Client: My target is a bacterial polymerase nucleotidyl transferase domain-containing protein, possibly just one domain of it, and my binder is an antibody Fv.

Target: MILQARPMDTIHLPSRDALTELCRRWRIRELSVFGSVARGASRMDSDVDLLVTFDPDAPWSTLDIVDLRQELASLFGRNVDLVEEKAIRNPYRKASILRDKSVLYAA

Starting design: VH: QVQLVQSGAEVKKPGASVKVSCKAFGYTFTTYVIHWVRQAPGQGLEWVGWILPKSGITNYAQKFQGRVTMTRDTSISTAYMELSRLRSDDTAVYYCARRTPPYSGFAIWGQGTMVTVSS VL: DIQMTQSPSSVSASVGDRVTIACRASESVSTNLNWYQQRPGKAPQLLIYAASSLESGVPSRFSGSGSGTDFTLTINSLQPEDFATYYCQQSESTSFTFGGGTKLEIK

Predicted complex (target, then binder):
């Protein structure tokens, strides 16, 4: 079986209003999709890879990030993998993600 | 309108188990972590642990490891805390609590469930 | 687990007084420090989150300060309803801890 790439527009995105409300409340500066969804290589039921940056002074603890992931999963209607840009240690992986990302929200 | 409603008071003998329920209203139950906190009479607040309702993943305070089990039933929006091998010093009010994200403080508390352990 | 030490364990004060309560963490909790008020027979109520932010509906006579390991709750111009027990609580770690409490009593 050959898996075919699918366009970004084949996944259900949250409404702009709902996404904006969430991002403002969480002090998100930028939220992007990357990985197979961004390349159009995902299935409709695939997990969504999300890249996030926050305001510099946002004081989010580990459990806060768990709560955010759960809110995003509810909003997208599927599991999300949430990656914070500053936490990416491998510069090659970081450059690849930044090159391939599709921005969903910017403050 | 966001509300956590707990089961009624319990009286138990030492060595028994107790299971306290916490039913959520006014929000999507699976979105937010449920915490459990207890308070013995005349004593301070003591964190017991939390459960992620969607996955069932838990984290317990070291003191309660091996005696506490947290579960949930997502079909009725209810979290449970079970404490086994009860001793008299487990007599306490047990609260469930929830944060109002994005901030980590417990803004929403259940009314508390008194558990009395006496012989 | 991060240990939280409150001082004093009790304080006597009069209506109109200014009271300061200290909380010390055994390791840095950044600004992930919360304060609660508990009146007898009642569930705790959140007063301060993120070290210094007032929860909705909390009177402005309450304030919080600090970061890292040393934190302070200040109550200016005490009112009769402020005679209660106060707890600090760290939420930096995935295993939360409370301070031992400070009972504020009428002189």
């Amino acid at each position: 079986m050959i898996l075919q790439a699918r366009p970004m527009d084949t996944i259900h995105l949250p409404s702009r209003d709902a996404l904006t409300e969430l991002c403002r409340r969480w002090r998100i500066r930028e939220l992007s999709v990357f990985g197979s969804v961004a390349r159009g290589a995902s299935r409709m039921d695939s997990d969504v890879d999300l890249l996030v940056t926050f305001d510099p002074d946002a004081p989010w603890s580990t459990l806060d990030i768990v709560d955010l992931r759960q809110e995003l999963a509810s909003l997208f209607g599927r599991n999300v993998d949430l990656v914070e840009e500053k936490a990416i240690r491998n510069p090659y992986r970081k450059a690849s993600i930044l090159r391939d990302k599709s921005v969903l929200y910017a403050a | 309108q966001v509300q956590l409603v707990q089961s009624g008071a319990e009286v138990k003998k030492p060595g028994a188990s107790v299971k306290v329920s916490c039913k959520a209203f006014g929000y999507t139950f699976t979105t937010y972590v449920i915490h459990w906190v207890r308070q013995a009479p005349g004593q301070g607040l003591e964190w017991v642990g939390w459960i992620l309702p969607k996955s069932g993943i838990t984290n317990y305070a070291q003191k309660f490891q091996g005696r506490v089990t947290m579960t949930r039933d997502t079909s009725i929006s209810t979290a449970y805390m079970e404490l086994s091998r009860l001793r008299s010093d487990d007599t306490a009010v047990y609260y469930c609590a929830r944060r109002t994200p994005p901030y980590s403080g417990f803004a929403i508390w259940g009314q508390g469930t008194m558990v009395t352990v006496s012989s | 687990d991060i240990q939280m030490t409150q001082s004093p364990s009790s304080v006597s004060a009069s209506v109109g007084d200014r009271v300061t309560i200290a909380c010390r963490a055994s390791e840095s909790v950044s600004t992930n420090l919360n304060w609660y008020q508990q009146r007898p027979g009642k569930a705790p109520q959140l007063l301060i989150y993120a070290a210094s932010s007032l929860e909705s509906g909390v009177p402005s006579r309450f304030s919080g300060s600090g970061s890292g390991t040393d934190f302070t709750l200040t109550i200016n111009s005490l009112q009769p309803e402020d005679f209660a027990t106060y707890y600090c609580q760290q939420s930096e770690s995935t295993s939360f801890t409370f301070g031992g409490g400070t009972k504020l009593e009428i002189k």

Where does the antibody sit?

Consultant: On a largely helical patch comprising target R25, W26 and much of P59 through N79. Numbering is sequential along each chain, and antibody residues are marked heavy or light. Every structure and outcome here comes from computer prediction, with no lab measurement behind it. Each candidate is built on the template, meaning the best design so far, and compared with it.

Client: How does heavy P102Q stack up against the starting template?

Consultant: Far behind it in predicted binding. Heavy P102, in CDR-H3, nestles against target R25, W26 and W60. A rigid proline ring plausibly suits those tryptophans better than a flexible, polar glutamine, but the candidate cannot be placed reliably, so its contacts are unknown.

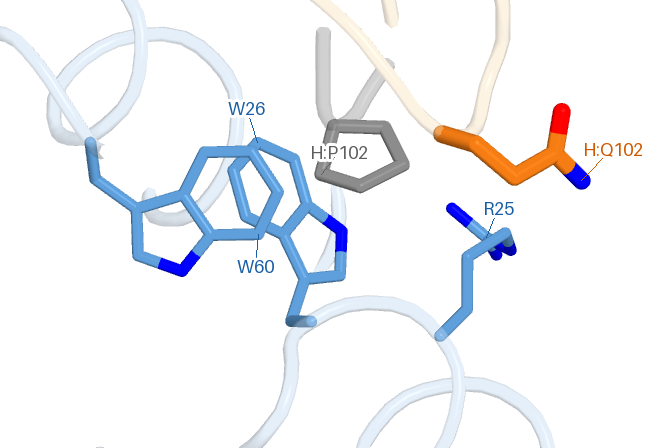
Heavy P102Q near target R25, W26 and W60, with the old side chain gray, the new one orange and target residues blue. Dashes in these pictures mark polar contacts in a single prediction; the text follows the consensus of the predictions, so the two can differ.

Client: Does heavy Y32K/light E92G improve the fit?

Consultant: No, predicted binding worsens sharply. Heavy Y32 in CDR-H1 rests on target E71, while light E92 in CDR-L3 only grazes target S61 and T62. Lost aromatic packing or a loop loosened by glycine could be responsible, but no dependable arrangement emerges, and neither replacement can be singled out.

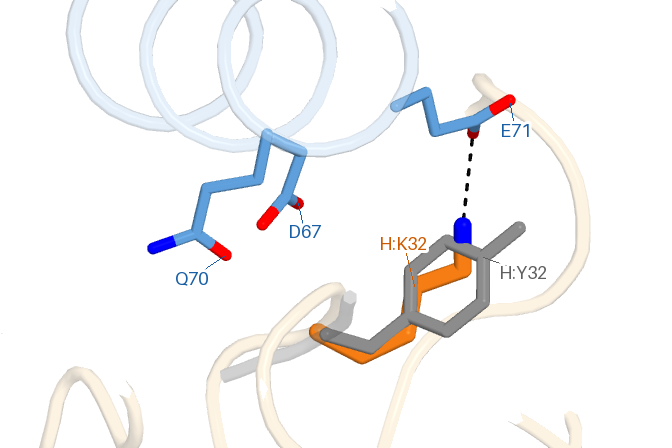
Heavy Y32K beside target D67, Q70 and E71.

Client: What would you expect from heavy K54F?

Consultant: Expect much stronger binding, probably. The CDR-H2 lysine skims target Q70, A73 and N79, whereas phenylalanine lies against A73, S74, G77, R78 and N79. This helix end and loop seem to welcome a flat, nonpolar ring. The antibody also shifts: heavy T30 and T31 gain hydrogen bonds to target S74, while the light chain loses those to target P59 and S61. This becomes the template.

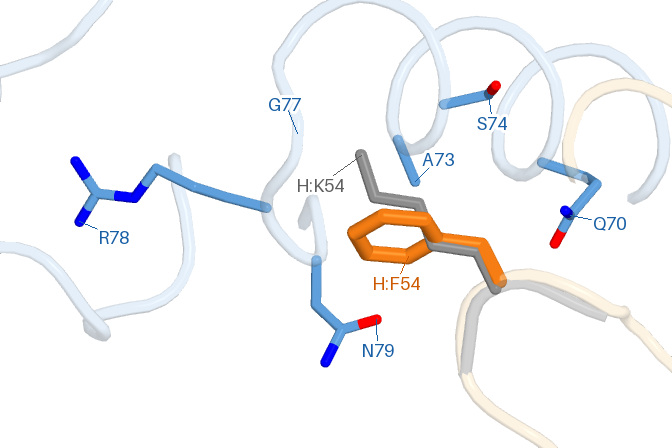
Heavy K54F among target Q70, A73, S74, G77, R78 and N79, with the old binder overlaid on the new pose.

Client: Is heavy I57E/light N32H worth pursuing?

Consultant: Yes, it is predicted to bind better. Heavy I57 in CDR-H2 has no lasting partner, but glutamate forms a salt bridge with target R69. In CDR-L1, light H32 turns a faint touch into packing against target W60 and S61 and a hydrogen bond to the P59 backbone. Either replacement could supply the gain, and both enter the template.

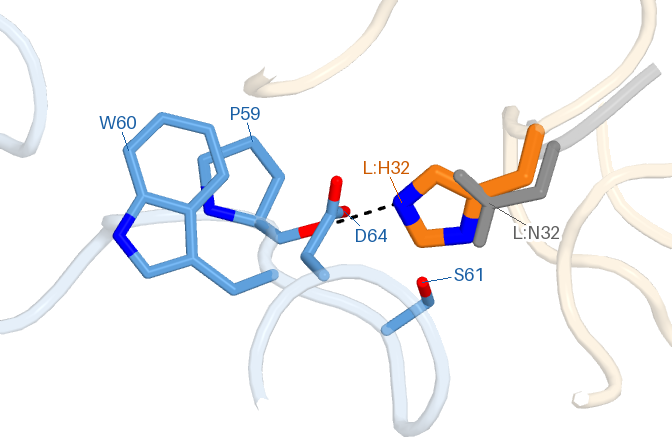
Light N32H beside target P59, W60, S61 and D64.

Client: Would heavy Y32R make a stronger or weaker candidate?

Consultant: Neither; it seems equivalent in the prediction. Arginine trades the tyrosine's packing on target E71 for a salt bridge, but also approaches the positive target R25. Attraction and repulsion may cancel, and the template keeps tyrosine.

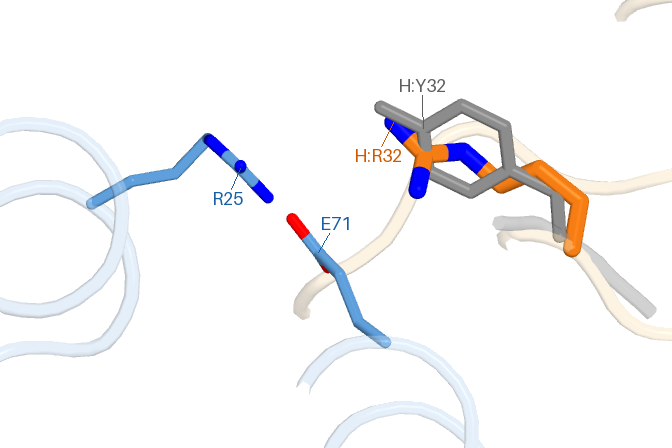
Heavy Y32R with target R25 and E71.

Client: How does heavy P53R compare with the template?

Consultant: Roughly level in modelled binding, so it is not kept. The CDR-H2 proline brushes target Q70, and arginine makes a backbone hydrogen bond there. Meanwhile light F96 loses contact with target L63, perhaps offsetting any benefit.

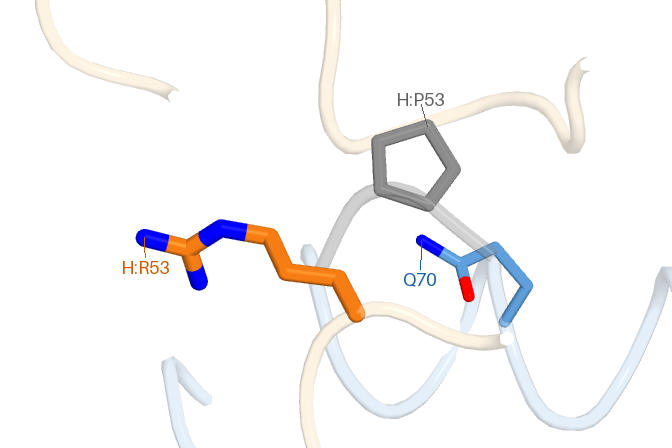
Heavy P53R next to target Q70.

Client: Does heavy R99I/light F96Y improve complementarity?

Consultant: No, predicted binding is essentially unchanged. Heavy R99 in CDR-H3 touches target L63 and forms salt bridges with D64 and D67; isoleucine merely leans on D67. Light position 96 meets target L63 with either ring. A new hydrogen bond from light H32 to target D64 may compensate, or the bridges may matter less than they appear to. The template stands.

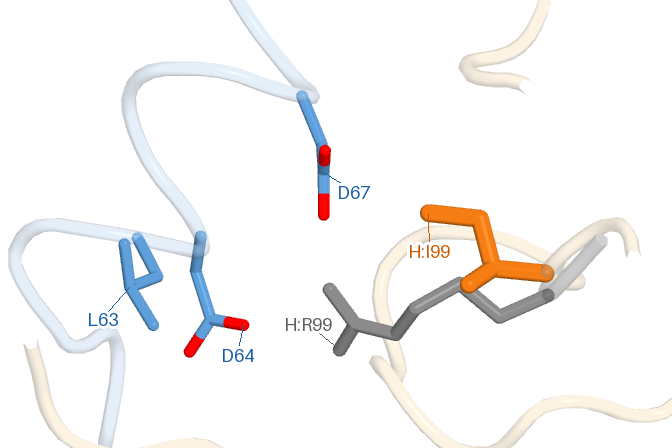
Heavy R99I facing target L63, D64 and D67.

Client: What should I expect from heavy Y32R/heavy R99P?

Consultant: Expect weaker binding, likely. Heavy R32 again pairs with target E71 near R25, while heavy P99 gives up both salt bridges and scarcely reaches target D67. Since heavy Y32R alone is neutral, suspicion falls on proline. Isoleucine also lacks the bridges, so poorer packing or a constrained backbone is the likelier cause.

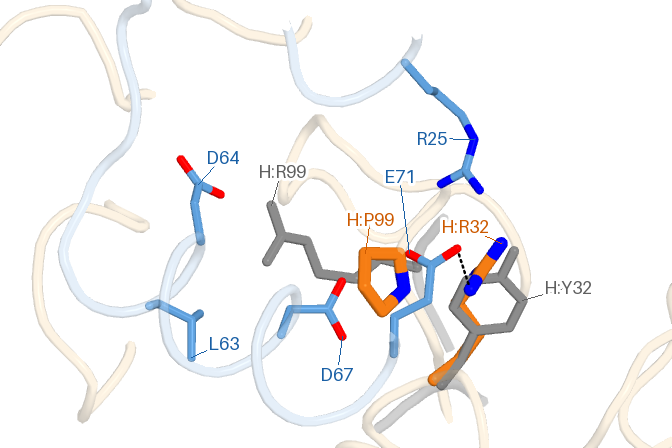
Heavy Y32R/heavy R99P with target R25, L63, D64, D67 and E71.

Client: Is light T94S worth taking further?

Consultant: Not for binding, which is computed to stay about the same. Removing this CDR-L3 methyl group swaps packing on target T62 for a glancing contact with L63, suggesting that the packing contributes little.

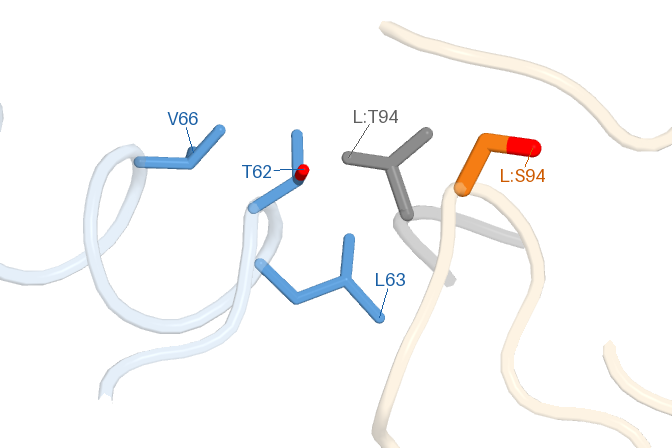
Light T94S near target T62, L63 and V66.

Client: Is heavy L52N/light E92D stronger or weaker?

Consultant: Much weaker, the prediction suggests. Heavy L52 in CDR-H2 covers target V66 and Q70, whereas asparagine offers only a hydrogen bond to Q70. Nearby, heavy W50 leaves target V66, and heavy F54 leaves target S74 and G77. The shorter light D92 loses its marginal contacts too. Disrupted nonpolar packing is a reasonable inference, though the replacements are not separated.

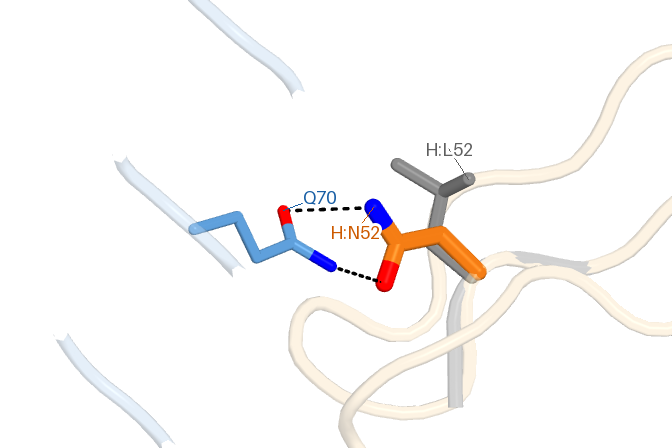
Heavy L52N at target Q70, with the old binder overlaid on the new pose.

Client: Where does heavy P53I stand against the template?

Consultant: About even in predicted binding, and it is not adopted. Isoleucine, like proline, hardly meets target Q70, so its extra bulk apparently finds no use.

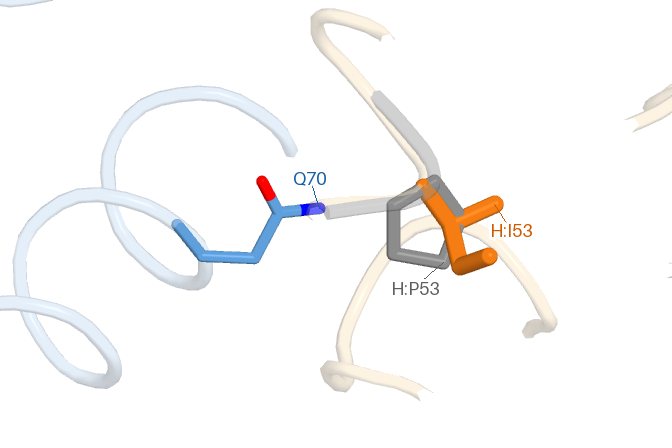
Heavy P53I beside target Q70.

Client: Does heavy T30H/heavy E57Y make a better match for the target?

Consultant: No, modelled binding worsens. Heavy H30 in CDR-H1 preserves the hydrogen bonds to target Q70 and S74 and adds packing on S74. Heavy Y57, however, forfeits the salt bridge to target R69 and finds no stable substitute. That lost charge pair is the more plausible cause, although histidine cannot be cleared.

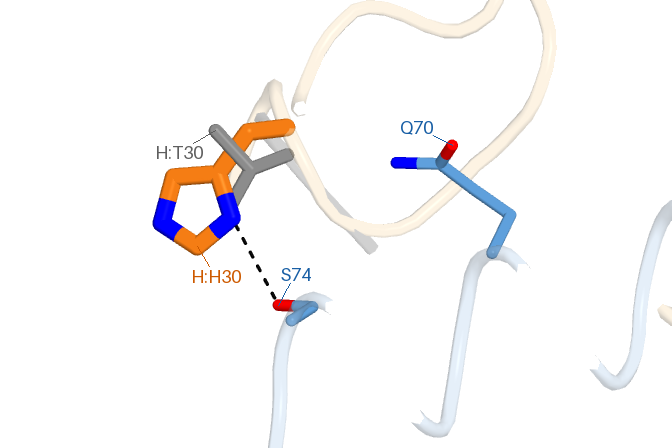
Heavy T30H with target Q70 and S74.

Client: What would happen with heavy L52H/heavy P53D?

Consultant: Expect binding to weaken, probably. Both new CDR-H2 residues form hydrogen bonds with target Q70, which the proline only skims, but histidine gives up the leucine's contact with target V66. As with asparagine at heavy 52, added polar bonds seem not to repay lost nonpolar packing, though the aspartate may share the blame.

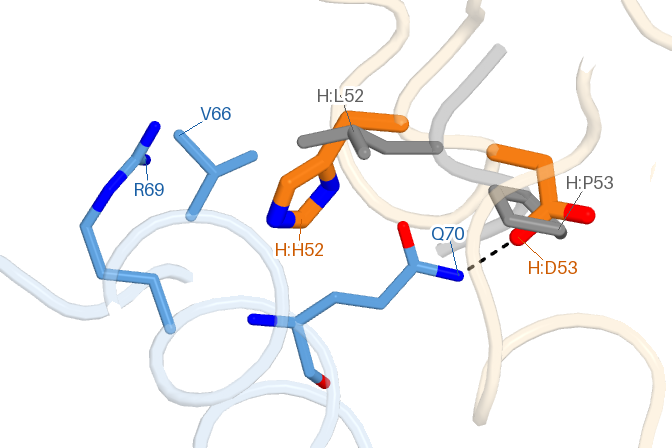
Heavy L52H/heavy P53D with target V66, R69 and Q70.

Client: Does heavy P101H merit pursuing?

Consultant: No, it is predicted to bind worse. This CDR-H3 proline sits against target W26 and D67 and makes a backbone hydrogen bond to R25. Histidine maintains none of this, and heavy P102 also slips off target R25. The compact proline may both fit the surface and shape the loop.

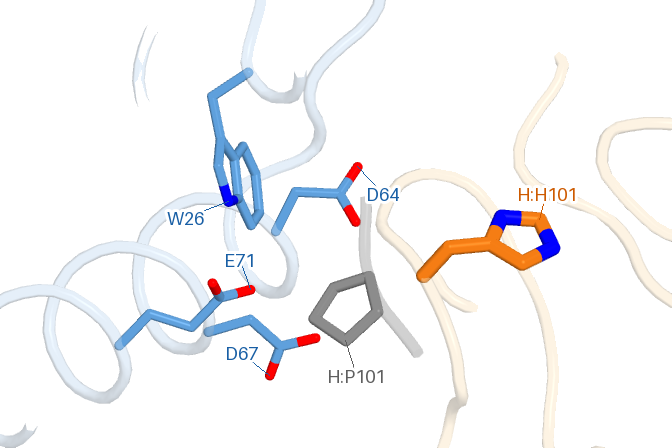
Heavy P101H near target W26, D64, D67 and E71.

Client: Would light H32M bind more strongly or more weakly?

Consultant: More weakly, by the prediction. Methionine lies against target P59 and S61, but lacks histidine's hydrogen bond to the P59 backbone and its contact with W60. An exposed loop backbone seems better served by a polar ring than by a flexible, greasy chain.

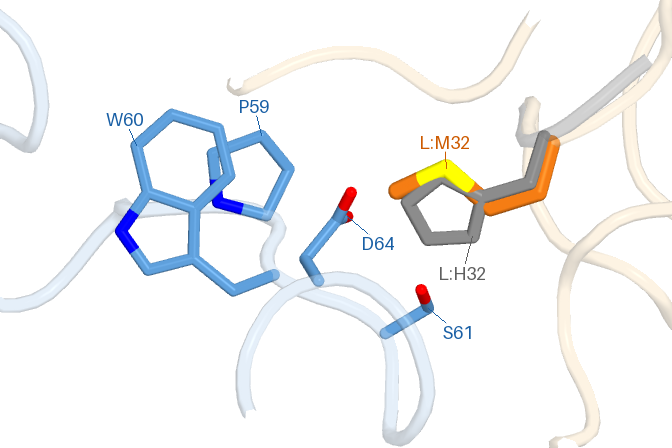
Light H32M alongside target P59, W60, S61 and D64.

Client: How does heavy Y32S/heavy P53L stack up?

Consultant: Far behind the template in computed binding. Heavy S32 loses the packing against target E71 and, like heavy L53, only brushes target Q70. Because heavy position 53 tolerates arginine and isoleucine, the small serine is the likelier culprit, though neither replacement appears alone.

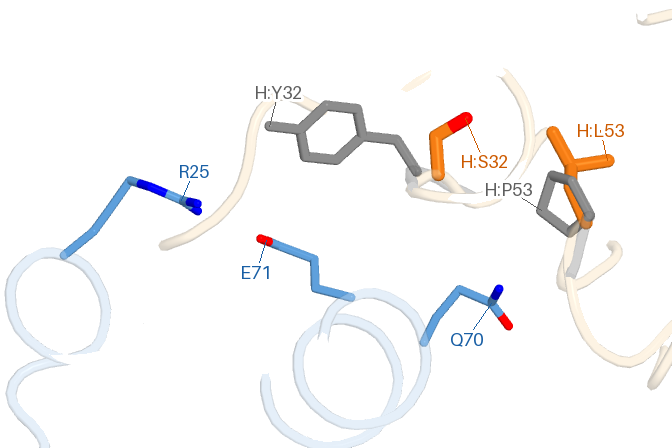
Heavy Y32S/heavy P53L with target R25, Q70 and E71.

Client: Does heavy T31N/heavy Y103G improve the fit at the interface?

Consultant: Yes, predicted binding improves, so both replacements carry forward. Heavy N31 in CDR-H1 retains the hydrogen bond to target S74. Heavy G103 in CDR-H3 keeps the backbone hydrogen bond to target D64 but sheds the tyrosine's packing on P59 and W60. These contacts do not explain the gain, and neither replacement can take sole credit.

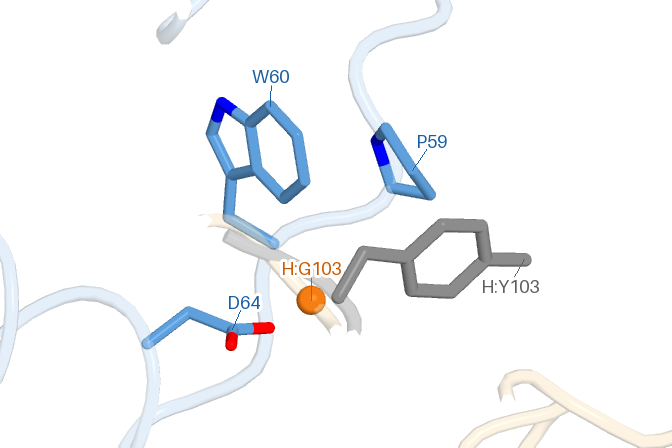
Heavy Y103G near target P59, W60 and D64.

Client: Which design comes out best overall?

Consultant: The one carrying heavy T31N/heavy K54F/heavy I57E/heavy Y103G/light N32H. Its interface is confidently modelled, and it is predicted to bind far better than the start.

Final design: VH: QVQLVQSGAEVKKPGASVKVSCKAFGYTFTNYVIHWVRQAPGQGLEWVGWILPFSGETNYAQKFQGRVTMTRDTSISTAYMELSRLRSDDTAVYYCARRTPPGSGFAIWGQGTMVTVSS VL: DIQMTQSPSSVSASVGDRVTIACRASESVSTHLNWYQQRPGKAPQLLIYAASSLESGVPSRFSGSGSGTDFTLTINSLQPEDFATYYCQQSESTSFTFGGGTKLEIK

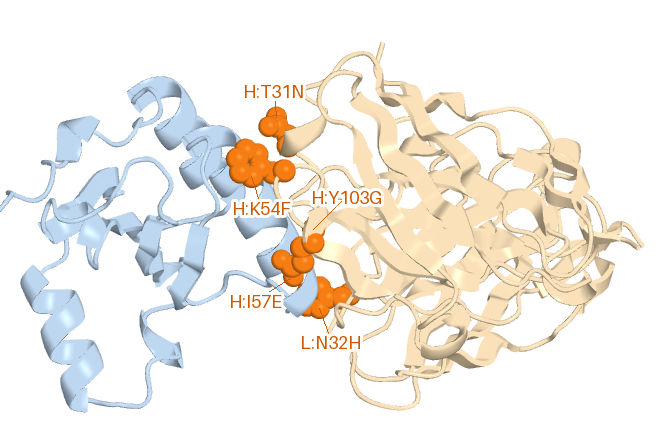
The whole final complex, with the target pale blue, the binder pale orange and side chains that differ from the start as orange spheres.

Client: So what does this target want from a binder?

Consultant: The predictions most clearly favor phenylalanine at heavy 54, against target A73, S74 and G77 through N79. They also favor prolines at heavy 101 and 102 around target R25 and W26, and a hydrogen-bonding histidine at light 32 beside target P59.

With less certainty, because the evidence involves paired replacements, they favor nonpolar leucine at heavy 52 over target V66, an acid at heavy 57 opposite target R69, and tyrosine or arginine at heavy 32 reaching target E71. Asparagine at heavy 31 and glycine at heavy 103 are favored together. Heavy 53 and light 94 tolerate the single replacements considered, and heavy 99 accepts isoleucine alongside light F96Y.

They argue against replacing either CDR-H3 proline or putting methionine at light 32 and, more tentatively, against proline at heavy 99, serine or lysine at heavy 32, tyrosine at heavy 57, and trading the nonpolar packing of heavy 52 for hydrogen bonds.